Biochemist: This site mixes greasy side chains with histidines and charges of both signs, so a binder has to cover the nonpolar patches without leaving buried polar groups unpartnered. The target is a bacterial DUF4160 domain-containing protein, and the binder is an antibody Fv, numbered sequentially along each chain.

Target: MPTVFRHLGFRFFFYANEGTPREPVHIHVDSAEGEAKFWMQPVIHVAYNDGYSARTLRQLHEIVEANRNRIERAWYDFFGN

Starting design: VH: QVQLVQSGAEVKKPGSSVKVSCKASGGIHGFDTLSWVRQAPGQGLEWMGWILFYPNFANYAQKFQGRVIITADESSNTAYMELNSLKSEDTAVYYCAKKDVGGSPSPPSGHGGSRLIWGQGTMVTVSS VL: DIVLTQTPLSLPVSLGDQASISCRSSQSLLDDEGDNALHWYLQKPGQSPKLLIYKASNRESGVPDRFSGSGSGTDFTLKISRVEAEDLGVYFCSQLRHGGTLTFGAGTKLELK

A model of the two together, with the target as the first chain:
Amino acid sequence: MPTVFRHLGFRFFFYANEGTPREPVHIHVDSAEGEAKFWMQPVIHVAYNDGYSARTLRQLHEIVEANRNRIERAWYDFFGN
Amino acid sequence: QVQLVQSGAEVKKPGSSVKVSCKASGGIHGFDTLSWVRQAPGQGLEWMGWILFYPNFANYAQKFQGRVIITADESSNTAYMELNSLKSEDTAVYYCAKKDVGGSPSPPSGHGGSRLIWGQGTMVTVSS
Amino acid sequence: DIVLTQTPLSLPVSLGDQASISCRSSQSLLDDEGDNALHWYLQKPGQSPKLLIYKASNRESGVPDRFSGSGSGTDFTLKISRVEAEDLGVYFCSQLRHGGTLTFGAGTKLELK
């Protein structure tokens, strides 16, 4: 599971074993508190949440927004489009 | 528990517009998505689009692009669907349906983001 | 775009019969968490849809155990082991895999012979 980056005790990563067809561009985030998934398109939004509060989800959304280009580049580099 | 309560039935003339409301009485998390789905008499379900309350973004089915406007007011926990240039083919029951991704999630294998909560439906009749 | 194809579109039964309804997806609904993003609803006349089965095989709370779901990837089945009068109505499969876009099958009407 390639880690894209870490920030404030959160790990932002992809699962390596995407099925066929591959899901739309997304990022997983885990920590001691929980796990969530964000779709990157059409705008960044929560796909699911396991354990995070609404306040933490808003914080995570801001981090994903700030790192959008980094995440999308890492996705296409790892999965080859 | 969240309940979705929709505005009452409407009778409209061709060429007019309708605006249907959907209020979430148990509250809305900004990251919930709310869809509008319609069902013509005797027909199946047809997805029209969805809205995020935060960051307040609407996405539309291609069929409805340019005729439908979906909006939301987070402070009142209410979403709206406005359909313009009504035709008789737009006669249907209009439903709102919400996906709850809140801050109190299920285990990873549970309901997490897979369950829809449905409003009671709003009948819109378009006739001359 | 994901297309869900239900068969049959009409399923006449006698009370007490077994019933089986198929839903085929144009694309795999298996997500990267290992879940099948396929759900089954029952809609009775004049009512909104009610969830029966989520993630292909999990019964929603309050749903009788005569309902079961199976399948993975592209092929899914809903079974009712012994049909009761309260089970009559239209059954829909649905999916939410792709960015919150909802897709529905055309529906299967379960009705008395």
């Amino acid at each position: 599971m390639p880690t894209v980056f870490r920030h404030l005790g959160f790990r932002f990563f992809f699962y390596a074993n995407e099925g066929t067809p591959r899901e739309p561009v997304h990022i997983h985030v885990d920590s001691a508190e929980g796990e969530a998934k964000f779709w990157m398109q059409p705008v960044i939004h929560v796909a699911y949440n396991d354990g995070y509060s609404a306040r933490t989800l808003r914080q995570l959304h801001e981090i994903v927004e700030a790192n959008r280009n980094r995440i999308e580049r890492a996705w296409y580099d790892f999965f080859g489009n | 528990q969240v309940q979705l309560v929709q505005s009452g039935a409407e009778v409209k003339k061709p060429g007019s517009s309708v605006k249907v409301s959907c209020k979430a009485s148990g509250g809305i998390h900004g990251f919930d998505t709310l869809s509008w789905v319609r069902q013509a008499p005797g027909q199946g379900l047809e997805w029209m689009g969805w809205i995020l309350f935060y960051p307040n973004f609407a996405n539309y089915a291609q069929k409805f692009q340019g005729r439908v406007i979906i909006t939301a007011d987070e402070s009142s926990n209410t979403a709206y669907m406005e359909l313009n240039s009504l035709k008789s083919e737009d006669t249907a029951v209009y439903y709102c349906a919400k996906k709850d991704v809140g801050g109190s999630p299920s285990p990873p294998s549970g309901h997490g983001g897979s369950r829809l909560i449905w409003g009671q439906g709003t009948m819109v009749t378009v006739s001359s | 775009d994901i297309v869900l194809t239900q068969t049959p579109l009409s399923l006449p039964v006698s009370l007490g019969d077994q019933a089986s309804i198929s839903c085929r997806s144009s694309q795999s609904l298996l997500d990267d968490e290992g879940d099948n993003a396929l759900h089954w609803y029952l809609q009775k006349p004049g009512q909104s849809p009610k969830l029966l089965i989520y993630k292909a095989s999990n019964r929603e709370s309050g749903v009788p155990d005569r309902f079961s779901g199976s399948g993975s990837g592209t092929d899914f089945t809903l079974k009712i082991s012994r049909v009761e009068a309260e089970d009559l109505g239209v059954y829909f499969c649905s999916q939410l895999r792709h960015g919150g876009t909802l897709t529905f099958g055309a529906g299967t009407k379960l009705e008395l012979k």

Structural biologist: The structures and outcomes here are all model predictions, so experiments might show something different. Antibody residues are marked heavy or light, and all others belong to the target.

Biochemist: What happens with heavy L52Y? That CDR-H2 leucine rests against the target's His45.

Structural biologist: It is expected to hurt binding. The tyrosine still meets His45, and light Glu33 gains a hydrogen bond to His28, but heavy Trp50 loses its own contact with His45. The larger ring may crowd its neighbor. The starting design remains the current lead.

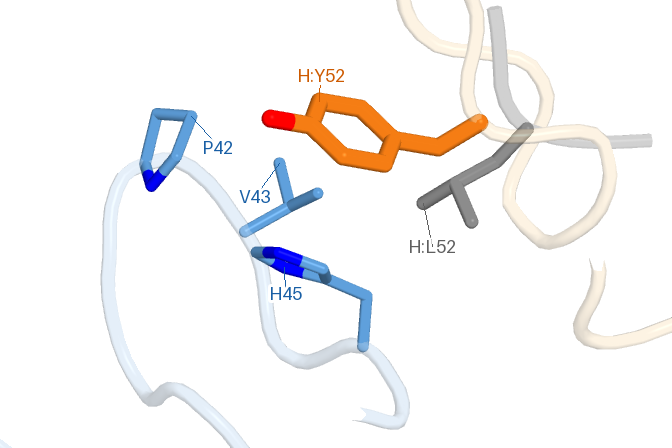
Heavy L52Y beside target Pro42, Val43 and His45, with the old side chain gray, the new one orange and target residues blue. Each close-up shows one of several predicted models, with close polar atoms joined by dashes; only those that persist from model to model count as bonds in the text.

Biochemist: How about heavy Y54L/P107L? Heavy Tyr54 lies against the target's helical Arg58 and His61, while heavy Pro107 only grazes Asp50.

Structural biologist: Predicted binding is essentially unchanged, so the lead stays. Heavy Leu54 just brushes Arg58, and heavy Leu107 finds no lasting partner. The tyrosine seems dispensable, although new hydrogen bonds elsewhere, including one between the backbones of heavy Phe31 and Val46, could be compensating.

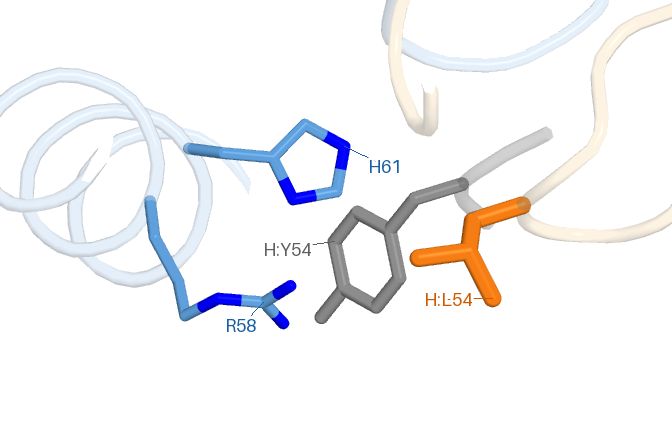
Heavy Y54L with target Arg58 and His61.

Biochemist: And heavy H29F with light E33R? The histidine hardly reaches the target's Ala54, and the glutamate sits against His28 and Tyr48.

Structural biologist: This variant is a better predicted binder and becomes the current lead. Light Arg33 lies along Tyr15 and Tyr48, hydrogen-bonds to Tyr48 and forms a salt bridge with Asp50. Heavy Phe29 makes no consistent contact. A positive charge plausibly suits this acidic neighborhood, but the mutations arrive together, so neither can take the credit alone.

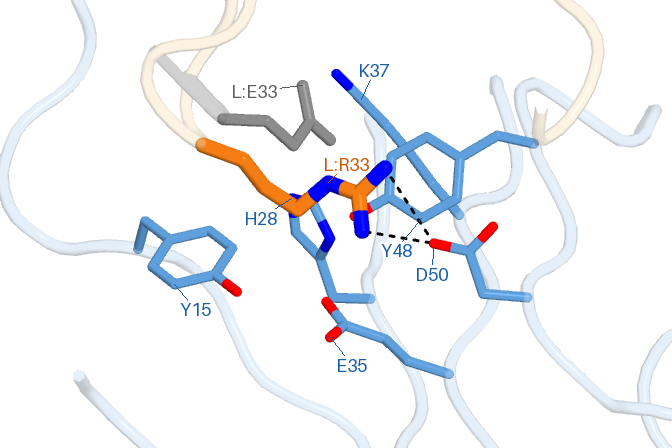
Light E33R among target Tyr15, His28, Glu35, Lys37, Tyr48 and Asp50.

Biochemist: Heavy Asp32, in CDR-H1, skims the target's Val46. What does heavy D32R do?

Structural biologist: Predicted binding is reduced, and the aspartate stays. The arginine settles on nothing in the target. So little contact changes that the interface offers no clear explanation.

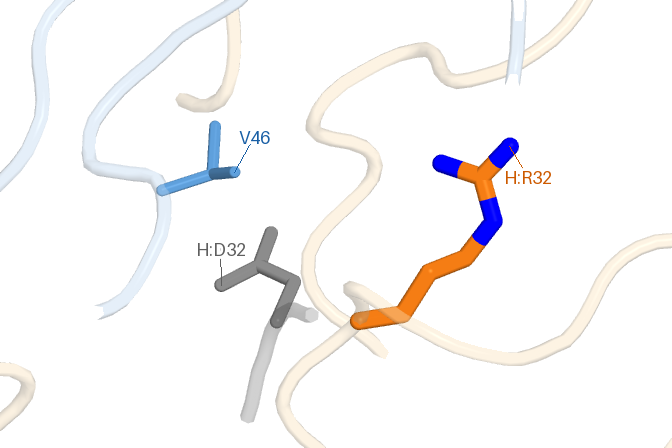
Heavy D32R near target Val46.

Biochemist: What about light D32R? That CDR-L1 aspartate hydrogen-bonds to the target's His26 and His28, pairs with Lys37, and touches Tyr15 and Glu18. It also sits close to the like charges of Glu18 and Glu23.

Structural biologist: The mutation is predicted to impair binding, so it is dropped. Arginine still touches Tyr15 and Glu18, but the histidine bonds and the salt bridge vanish, as does the bond from light Arg97 to the Pro21 backbone. The carboxylate's partners apparently matter more than repulsion from the nearby glutamates.

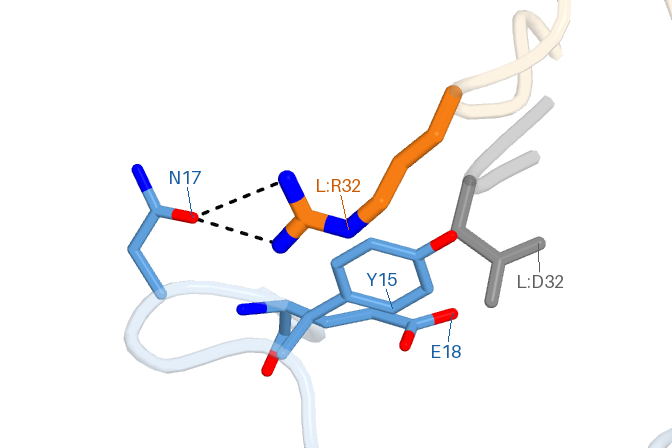
Light D32R with target Tyr15, Asn17 and Glu18, the old binder laid onto the new pose.

Biochemist: Take heavy F57V with light D31Y. The phenylalanine covers the target's Pro42 and Val43, and the aspartate is at the fringe of Glu23.

Structural biologist: This one is expected to be a weaker binder than the lead and is set aside. Heavy Val57 reaches only Val43, while light Tyr31 stays peripheral. The antibody also sits differently, and light Asp32 loses its bond to His26. Reduced nonpolar coverage could contribute, though either mutation might be responsible.

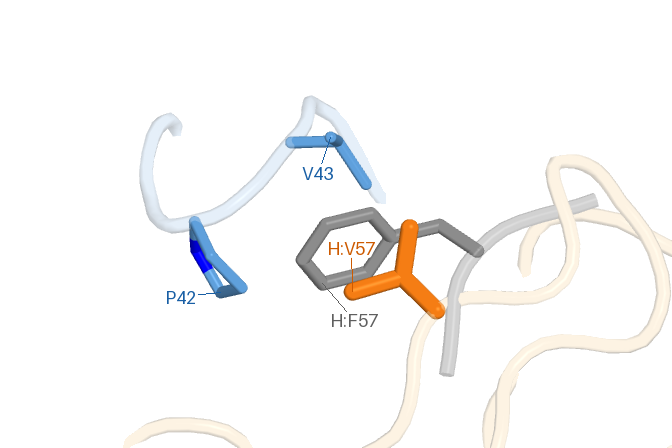
Heavy F57V with target Pro42 and Val43.

Biochemist: In the current lead, heavy Gly102 of CDR-H3 has only a glancing contact with the target's Asn49. What comes of heavy G102L?

Structural biologist: It is predicted to improve binding, and the variant takes over as the lead. The leucine leans on Ala54 in the target's helix, and heavy Phe29 now nestles against Val46, Ala54 and Leu57. The added side chain probably completes a small hydrophobic cluster, shielding surface that glycine cannot cover.

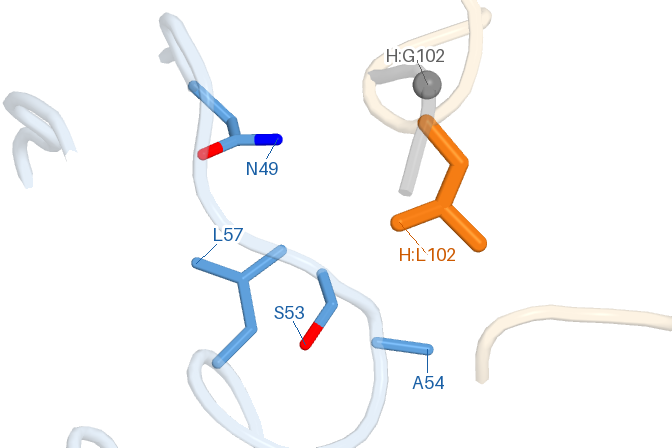
Heavy G102L with target Asn49, Ser53, Ala54 and Leu57.

Biochemist: What of light S28G/D32F? The serine brushes the target's Thr20 and Pro21, and the aspartate has its bonds to His26, His28 and Lys37.

Structural biologist: That variant is a far poorer predicted binder, and it is not kept. Light Gly28 loses touch with the target. Light Phe32 contacts Tyr15, Glu18, His28, Lys37 and Tyr48, but cannot replace the hydrogen bonds or salt bridge. As with arginine here, losing the carboxylate is a likely cause, although the glycine may add to the damage.

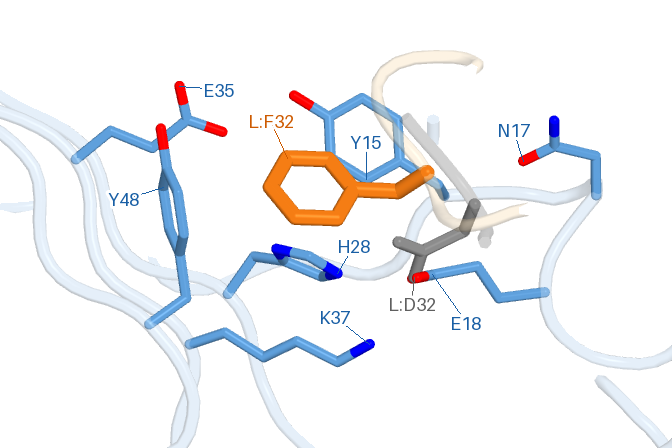
Light D32F among target Tyr15, Asn17, Glu18, His28, Glu35, Lys37 and Tyr48.

Biochemist: Heavy Leu52 still rests on the target's His45. How does heavy L52Y fare in the current lead?

Structural biologist: Once more it is expected to hurt, so leucine remains. This time the tyrosine spreads over Val43, Ile44 and His45 and hydrogen-bonds to the backbone of the latter two, while heavy Phe29 loses Ala54. In both backgrounds another aromatic residue gives up a contact, which suggests that tyrosine fits at its neighbors' expense.

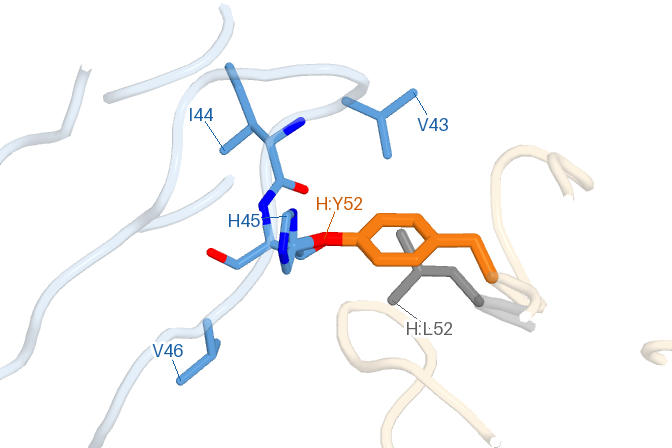
Heavy L52Y with target Val43, Ile44, His45 and Val46.

Biochemist: And heavy T33D, where the threonine makes faint contact with the target's His45?

Structural biologist: Predicted binding is reduced, and the lead holds. The aspartate finds no stable partner. Heavy Phe29 lets go of Val46, Ala54 and Leu57, while heavy Phe31 picks up Val46 and Leu57. An unpaired charge may unsettle CDR-H1 beside this nonpolar patch.

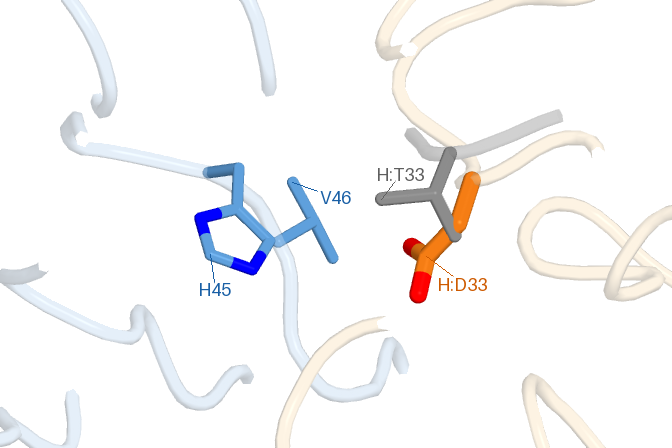
Heavy T33D near target His45 and Val46.

Biochemist: Consider heavy F57Y/K99R. The phenylalanine lies on the target's Pro42 and Val43, and the lysine hydrogen-bonds to the backbone of Val46 and Ala47.

Structural biologist: Together they are predicted to impair binding, and neither is carried forward. Both new side chains keep the old contacts, yet heavy Phe29 again comes away from its patch. Even conservative changes may disturb nearby packing, but this pair does not reveal which one does so.

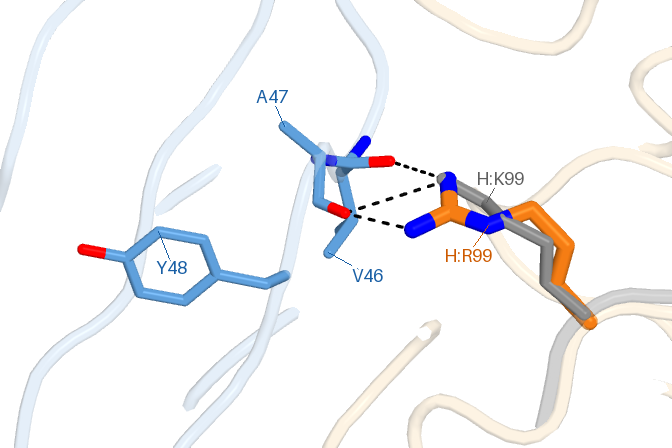
Heavy K99R with target Val46, Ala47 and Tyr48.

Biochemist: Heavy Pro107 now touches the target's Gly34 and Asp50. What does heavy P107S do?

Structural biologist: Predicted binding is about the same, and the lead keeps its proline. Serine makes no persistent contact, so the proline's contacts seem to be worth little. That agrees with the earlier variant carrying leucine here.

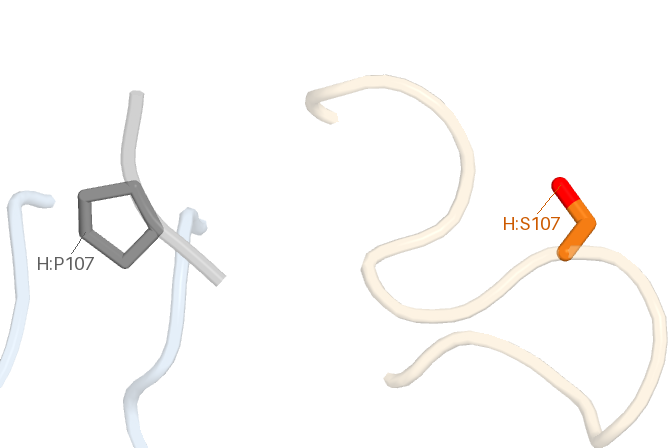
Heavy P107S, with the old binder laid onto the new pose and no target residue close enough to be drawn.

Biochemist: In CDR-L3, light His98 only just reaches the target's Pro24. What about light H98N?

Structural biologist: It is expected to help, and this becomes the current lead. The asparagine sits properly against Pro24, and light Asp32 regains contact with Glu23, including a backbone hydrogen bond. The smaller side chain may let the light chain settle against this target loop. That would outweigh losing the salt bridge from light Arg97 to Glu23 and the contact between heavy Trp50 and His45.

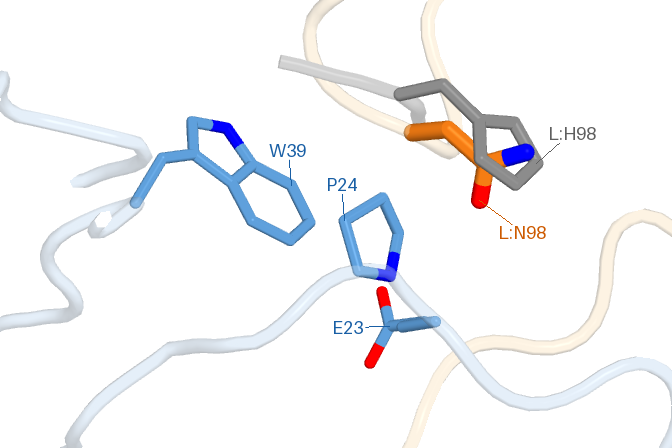
Light H98N with target Glu23, Pro24 and Trp39.

Biochemist: Next door, light Gly99 grazes the target's Trp39. How does light G99Q do?

Structural biologist: It gives a poorer predicted binder, so glycine stays. Glutamine reaches Pro24, Trp39 and His45 and hydrogen-bonds to the Gln41 backbone. Those gains do not explain the result. Perhaps the loop needs glycine's flexibility, or burying the amide costs more than it returns.

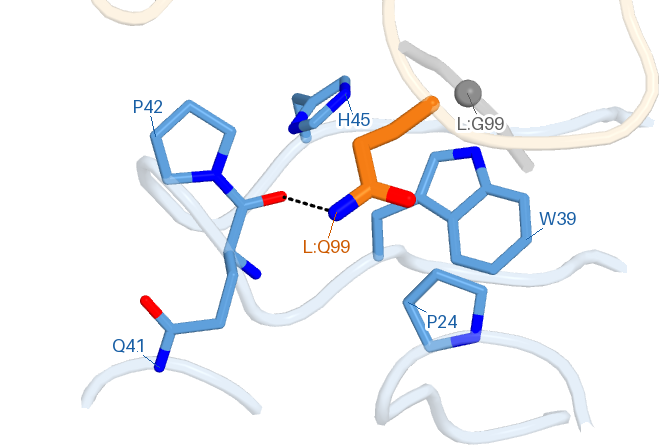
Light G99Q with target Pro24, Trp39, Gln41, Pro42 and His45.

Biochemist: Suppose light G99Q, at that same glycine near Trp39, comes with heavy G113R, where the glycine has no regular contact with the target?

Structural biologist: The pair is expected to be a weaker binder too, and the lead is retained. Heavy Arg113 stays unengaged, while the glutamine again meets Trp39, His45 and the Gln41 backbone. Heavy Phe31 and Lys99 lose their hydrogen bonds to the Val46 backbone, and heavy Val101 loses its bond to Asn49. Those losses may matter, but the glutamine is already unfavorable alone, so the arginine's share is unclear.

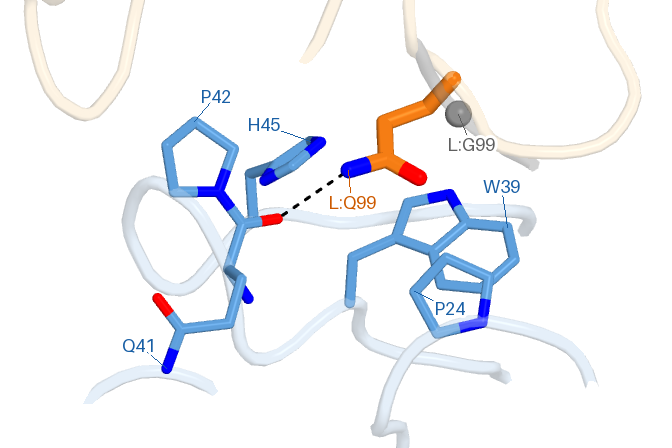
Light G99Q in the paired variant, with target Pro24, Trp39, Gln41, Pro42 and His45.

Biochemist: Which design comes out best overall?

Structural biologist: The one carrying heavy H29F/G102L and light E33R/H98N. It is a far better predicted binder than the start, and its interface is modelled with confidence.

Final design: VH: QVQLVQSGAEVKKPGSSVKVSCKASGGIFGFDTLSWVRQAPGQGLEWMGWILFYPNFANYAQKFQGRVIITADESSNTAYMELNSLKSEDTAVYYCAKKDVLGSPSPPSGHGGSRLIWGQGTMVTVSS VL: DIVLTQTPLSLPVSLGDQASISCRSSQSLLDDRGDNALHWYLQKPGQSPKLLIYKASNRESGVPDRFSGSGSGTDFTLKISRVEAEDLGVYFCSQLRNGGTLTFGAGTKLELK

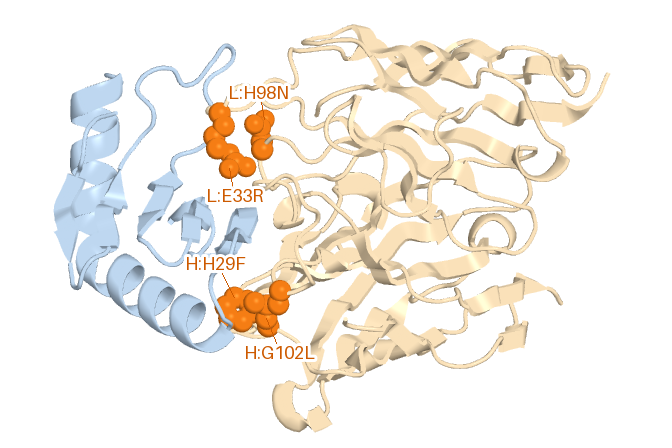
The whole final complex, with the target pale blue, the binder pale orange and side chains that differ from the start as orange spheres.

Biochemist: So what does this target want from a binder?

Structural biologist: For the light chain, the predictions favor precise polar matching. That means an aspartate at light 32 for the target's His26, His28 and Lys37, next to an arginine at light 33 that reaches Glu35, Asp50 and Tyr48. They also favor a compact asparagine at light 98 against Pro24, followed by glycine.

For the heavy chain, they favor nonpolar coverage. Heavy Phe29, Val101 and Leu102 cover the target's Val46, Ala54 and Leu57, heavy Leu52 sits on His45, and heavy Phe57 spans Pro42 and Val43. Heavy Phe31 and Lys99 hydrogen-bond to the Val46 backbone, while heavy 107, and perhaps heavy 54, look tolerant of change.

The predictions argue against replacing light Asp32, and against arginine at heavy 32, aspartate at heavy 33, tyrosine at heavy 52 or glutamine at light 99. A side chain that touches more of this target can still lower predicted binding, especially when existing polar bonds or neighboring contacts are given up.